# Fitting a minibinder to a Phascolarctobacterium thioesterase domain-containing protein

This site on a thioesterase domain-containing protein from Phascolarctobacterium poses a mixed chemical problem: a binder has to cover the greasy face of a helix while accommodating the charged side chains and loop backbone around it. All structures and binding effects here come from computation rather than measurement.

Target sequence: MSTENVSGILFLVQSACLERRFLDDPALSIEQLNCGQIRISFSLTAGIDLDHRGKVRSSVIYRLLESVLQISAVSVGVEAETLNFCCNIVKYTAAEKLYAVCKICHCGRMTLVAEAEVYDENDTLLATVLTTLFVVETIKDIPRKW

Starting minibinder, 69 residues: QEDFRERIRARFEKLIRKFAEEKGGKDPEAVEELKSMFREIMEEPEEDDELFAELSSRFIKRLRELRRQ

Binder helices 1 and 3 lie against the target helix carrying G8, F11, L12 and L18. Binder arginines reach outward to target E19, D141 and the loop around L23.

## Trial 1: F4Y + I8Q + R64W + R67W

Binder F4 and I8 cover target G8 and L12, R64 hydrogen-bonds to the backbone of target L23 and L28, and R67 pairs with target D24. In silico, replacing all four should sharply lower affinity. The variant has no reliable placement. Lost arginine bonds may contribute, but no mutation is isolated.

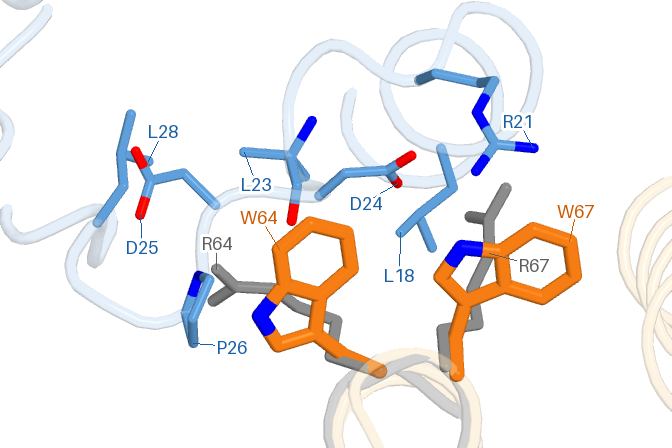
R64W + R67W overlaid on the earlier pose near target L18, L23 and D24, with old side chains gray, new ones orange and target residues blue. In every panel, a dashed line is a polar contact in that particular model; the text follows the consensus of the predictions, so the two can differ.

## Trial 2: R11K

R11, on binder helix 1, forms a salt bridge with target E19 and hydrogen-bonds to the backbone of target K140. The R11K variant's predicted affinity is lower than the starting design's, and its pose is uncertain. Lysine keeps the charge, so arginine's reach and extra hydrogen-bond donors probably matter in this background.

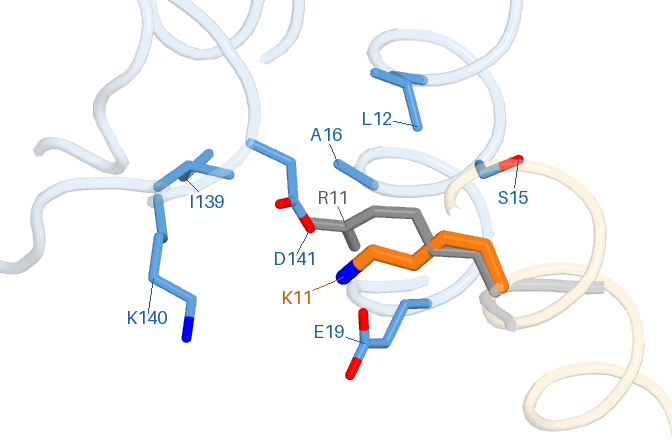
R11K near target S15, E19 and K140.

## Trial 3: R68L

R68, at the end of binder helix 3, rests on target P26. The modeled complex suggests that R68L leaves binding about the same, so it is not kept. Leucine touches target D24, D25 and P26, but extra packing on this acidic edge apparently buys little.

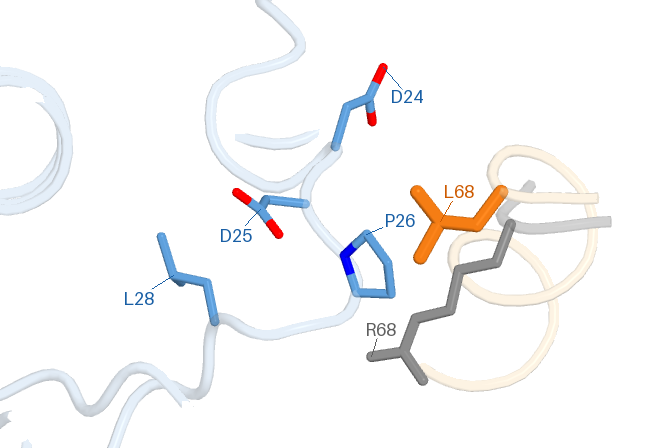
R68L beside target D24, D25 and P26.

## Trial 4: F4S + R7Y + I60Y + R64W

Binder F4 and R7 share target L12, I60 sits against target F11, Q14 and L18, and R64 holds the target loop. The predicted outcome, relative to the starting design, is a large loss. No dependable pose emerges; the bulky rings at binder positions 60 and 64 may crowd the interface.

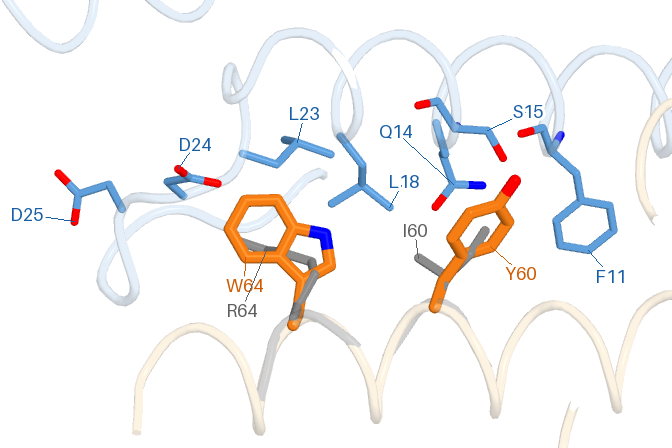
I60Y + R64W overlaid on the earlier pose near target F11, L18 and L23.

## Trial 5: R7N + I8W + L15S + R68S

Binder R7 pairs with target D141, I8 and L15 line the target helix, and R68 meets target P26. In silico, this set should greatly weaken binding. The new contacts are unresolved, though tryptophan could be too large for its slot and serine too polar to replace leucine.

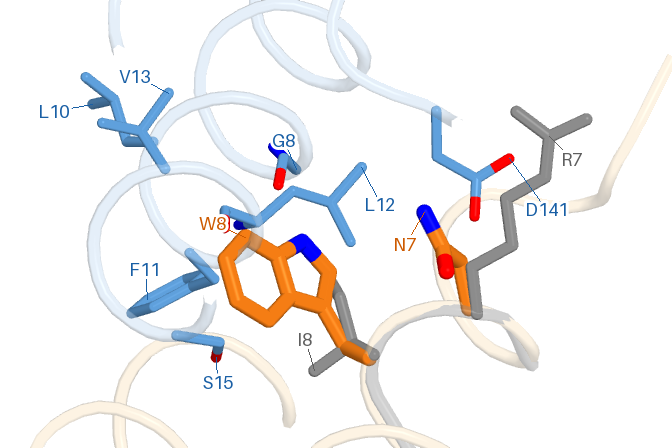
R7N + I8W overlaid on the earlier pose near target G8, F11, L12 and D141.

## Trial 6: F4S + I8H

Binder F4 covers target N5, G8, I9 and L12, while I8 touches target G8, F11 and L12. The variant's computed affinity seems about equal to the starting design's, which stays in place. Both new residues hydrogen-bond to target E4, and histidine preserves isoleucine's packing, perhaps offsetting the lost phenyl ring.

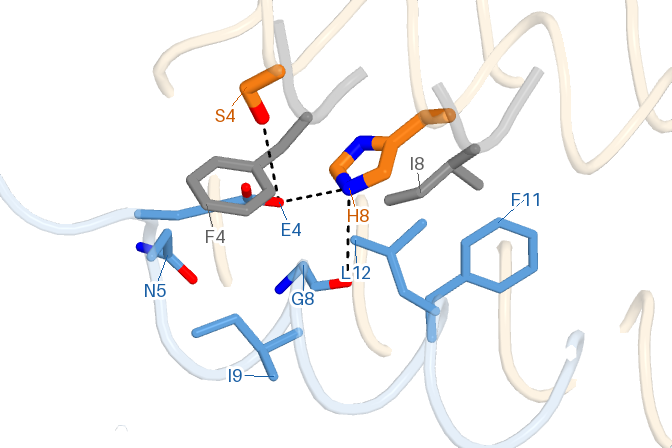
F4S + I8H near target E4, G8, F11 and L12.

## Trial 7: D49A

D49, on binder helix 3, has no persistent target contact. The modeled complex suggests that D49A tightens binding greatly, making this the best design so far.

Alanine nestles against target T3 and E4. Binder R11, F12 and L15 now meet target F11, while L15 leaves target L18 and E19. Removing a carboxylate probably relieves repulsion from target E4 and lets the helices settle differently. A residue can evidently matter without making a contact of its own.

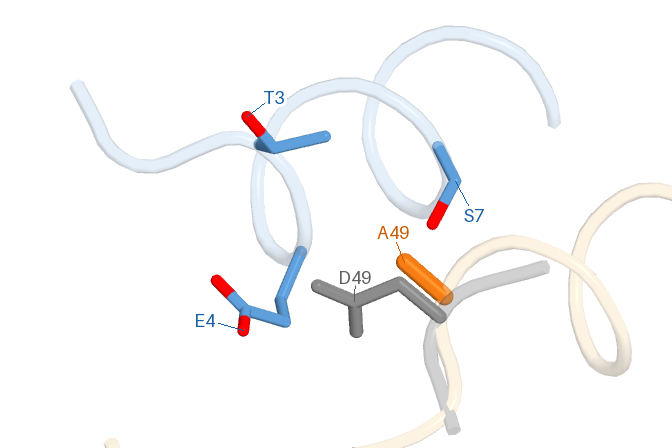
D49A near target T3, E4 and S7, with the old binder overlaid on the new pose.

## Trial 8: R7P + F12R + K18E + F52V

Binder F12 and F52 both contact target F11, while R7 and K18 graze target D141 and E19, respectively. Against the D49A design, the predicted result is a heavy loss, with no well-defined complex. Proline may disrupt helix 1, and removing both rings probably uncovers target F11.

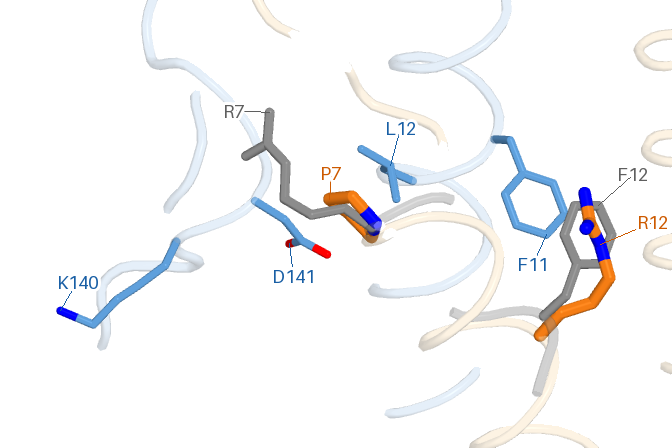
R7P + F12R near target F11, L12 and D141.

## Trial 9: L15Q + S56V

Binder L15 and S56 approach target F11 from helices 1 and 3. In silico, this pair should lower affinity substantially. With no trustworthy pose, the cause is open: glutamine may be too polar here, or branched valine too bulky for serine's space.

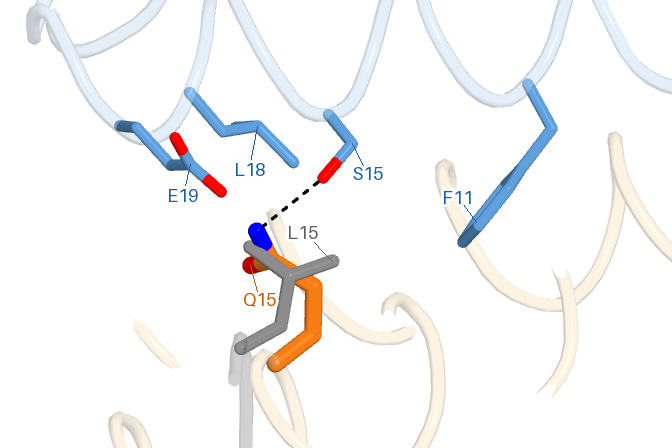
L15Q near target F11, S15, L18 and E19.

## Trial 10: R58Q

R58, on binder helix 3, makes no lasting contact with the target. The variant's predicted affinity roughly matches that of the best design so far, and the mutation is dropped. Glutamine also stays clear of the target, which likely explains the indifference.

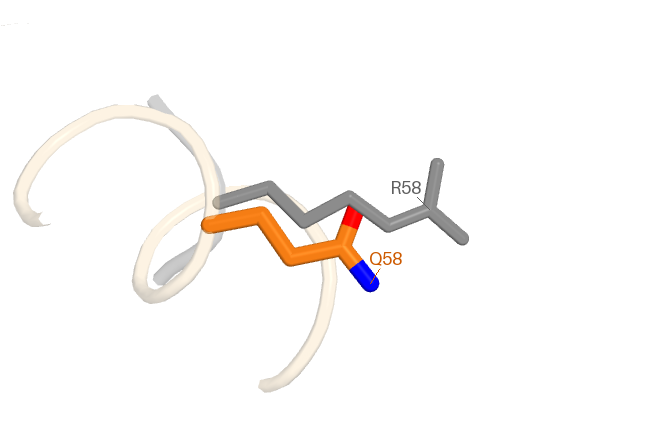
R58Q, with no target residue close enough to draw.

## Trial 11: R7V + R11L + F12Y + S56I

Binder R7 only brushes the target, R11 bridges target E19 and D141, and F12 and S56 touch target F11. Modeling suggests that these mutations loosen binding markedly, leaving no credible placement. Leucine cannot form R11's salt bridges, although crowding around target F11 could also be responsible.

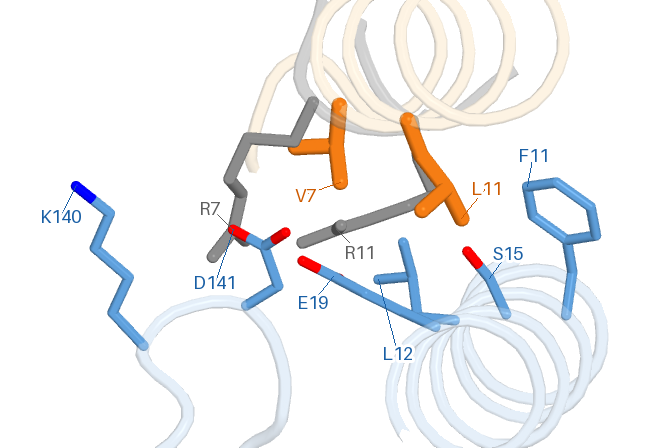
R7V + R11L overlaid on the earlier pose near target L12, E19 and D141.

## Trial 12: F4R + I8V + F52P + I60M

Binder F4, I8, F52 and I60 together cover the target helix from N5 to L18. The computed outcome, against the best design so far, is a large loss. The pose is unsettled, and proline within helix 3 is a plausible culprit, since it removes both a ring and a backbone hydrogen-bond donor.

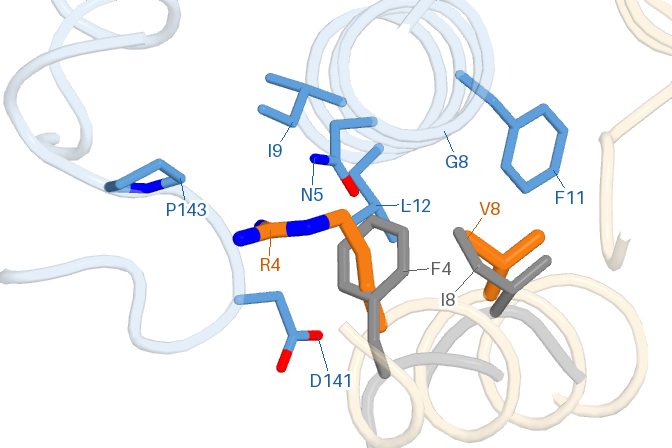
F4R + I8V near target N5, G8, F11 and L12.

## Trial 13: L63R + R64K

Binder L63 skims target L18, while R64 lies against it and bonds to the backbone of target L23, D25 and L28. In silico, the pair should reduce affinity considerably.

Yet K64 keeps those bonds, trading target L18 for P26, and R63 still skims L18. The contacts do not explain so large a drop, though placing a charge beside that leucine may be costly.

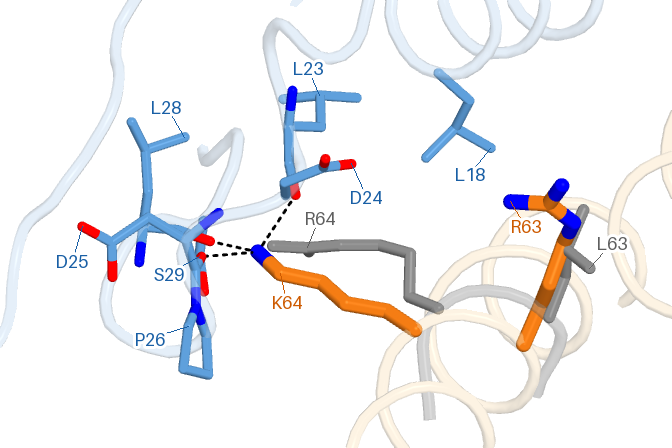
L63R + R64K near target L18, L23, D25 and P26.

## Trial 14: R7Q + A53H

Binder R7 lightly touches target L12, K140 and D141, and A53 just reaches target S7. The variant's predicted affinity is higher than the D49A design's, so both mutations are carried forward. Q7 lies against target D141, while H53 grazes target S7 and L10. A closer fit at the rim may help, but neither mutation can be credited alone.

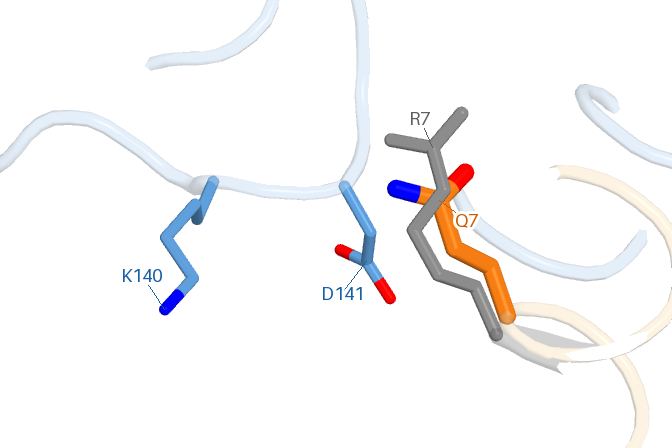
R7Q beside target K140 and D141.

## Trial 15: Q1S + L15V + I41A + E46S

Binder L15 contacts target F11 and S15, E46 on helix 2 brushes target E4, and Q1 and I41 have no stable target partners. The modeled complex suggests tighter binding, and all four mutations join the best design so far.

V15 only grazes target S15, while binder F59 now reaches target F11. Binder R11 loses its bridge to target E19 but bonds to the backbone of target L12. S46 remains near target E4, so removing another acid there may help, as may the repacking.

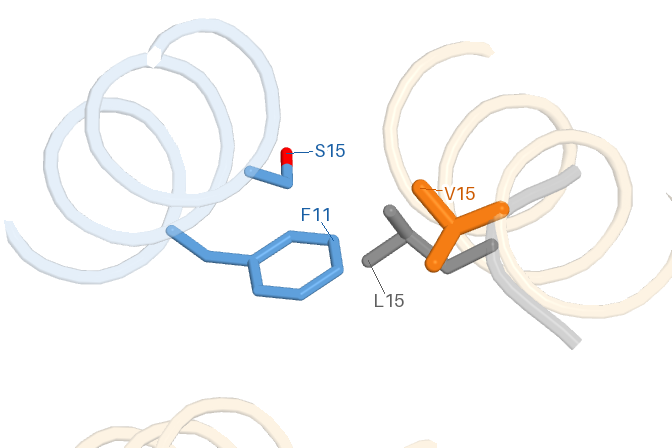
L15V near target F11 and S15.

## Trial 16: R11K + K14E + E47K + R68A

Binder R11 and K14 pair with target D141 and E19, respectively; E47 skims target E4, and R68 rests on target P26. The predicted outcome is a wash, and the set is not kept.

K11 retains the D141 bridge but not arginine's hydrogen bonds to the target helix. E14 faces a like charge, and A68 loses contact. K47 near target E4 might compensate, or lysine may suffice at binder position 11 in this background.

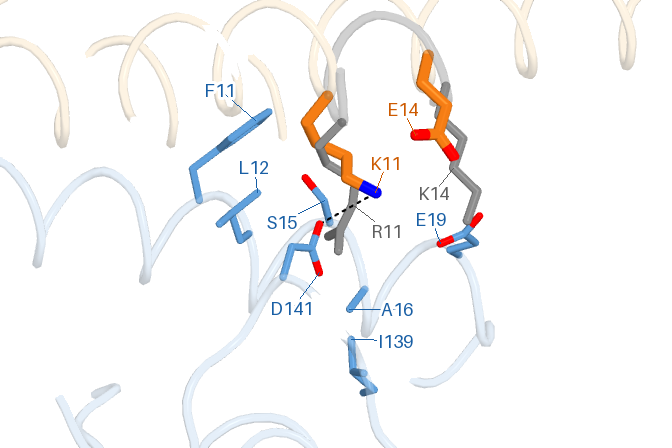
R11K + K14E near target S15, E19 and D141.

## Trial 17: S46T

Binder S46 makes only glancing contact with target E4. In silico, S46T should leave affinity essentially unchanged, so serine stays. Threonine makes no sustained contact, suggesting that either small neutral residue will do.

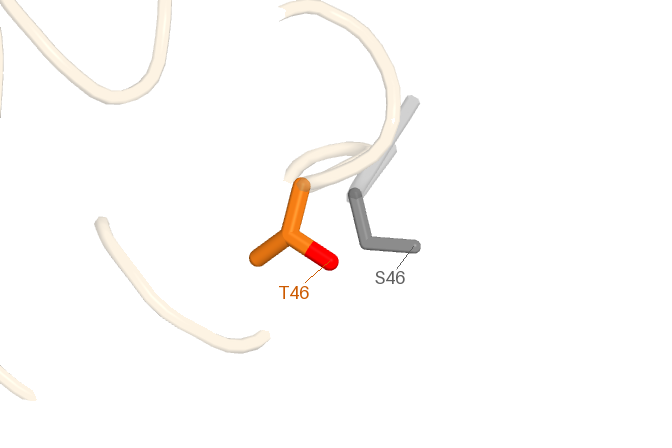
S46T, with no target residue near enough to show.

## Trial 18: F38A + P45F + S57T + L63V

Binder L63 lies on target L18, while F38 and P45 on helix 2 and S57 on helix 3 lack regular target contacts. The variant's computed affinity is higher than that of the best design so far, and the set is kept.

F45 leans on target E4, T57 hydrogen-bonds to target Q14, and V63 keeps the L18 contact. Binder R11 regains its bridge to target E19, though Q7 lets go of target D141 and F4 of target I9. The added contacts plausibly outweigh the losses, but their shares cannot be separated.

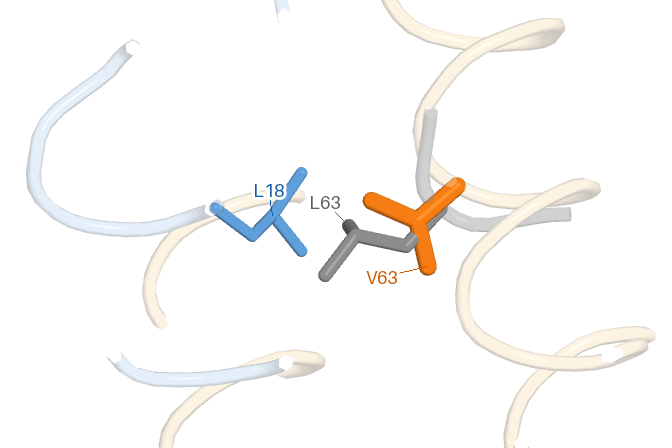
L63V beside target L18.

## The overall best design

The best design carries Q1S + R7Q + L15V + F38A + I41A + P45F + E46S + D49A + A53H + S57T + L63V. Its interface is modeled with confidence, and it is predicted to bind far better than the start.

Final sequence: SEDFREQIRARFEKVIRKFAEEKGGKDPEAVEELKSMAREAMEEFSEDAELFHELSTRFIKRVRELRRQ

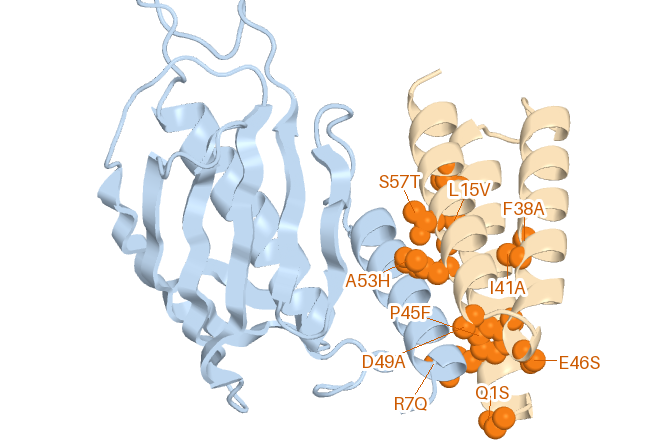
The whole final complex, with the target pale blue, the binder pale orange and side chains that differ from the start as orange spheres.

## What this target wants

The predictions favor a largely hydrophobic enclosure for target F11, built from binder I8, F12, F52, F59 and I60, with small S56 alongside. Compact, nonpolar V63 covers target L18. Near target E4, they favor a small neutral residue at binder position 49, where alanine gives the only gain traced to a single mutation.

Around that core, the favored design places positive R11, K14 and K18 against target E19, with R11 also reaching target D141. Binder R64 and R67 donate hydrogen bonds to the target backbone, and T57 offers a hydroxyl to target Q14. Binder positions 58 and 68 appear permissive, and positions 4 and 8 accept serine and histidine together.

The predictions argue against aspartate at binder position 49. More tentatively, because these mutations come in combinations, they disfavor proline within the contacting helices, tryptophan at 64, a charge at 63, and stripping or crowding the side chains around target F11.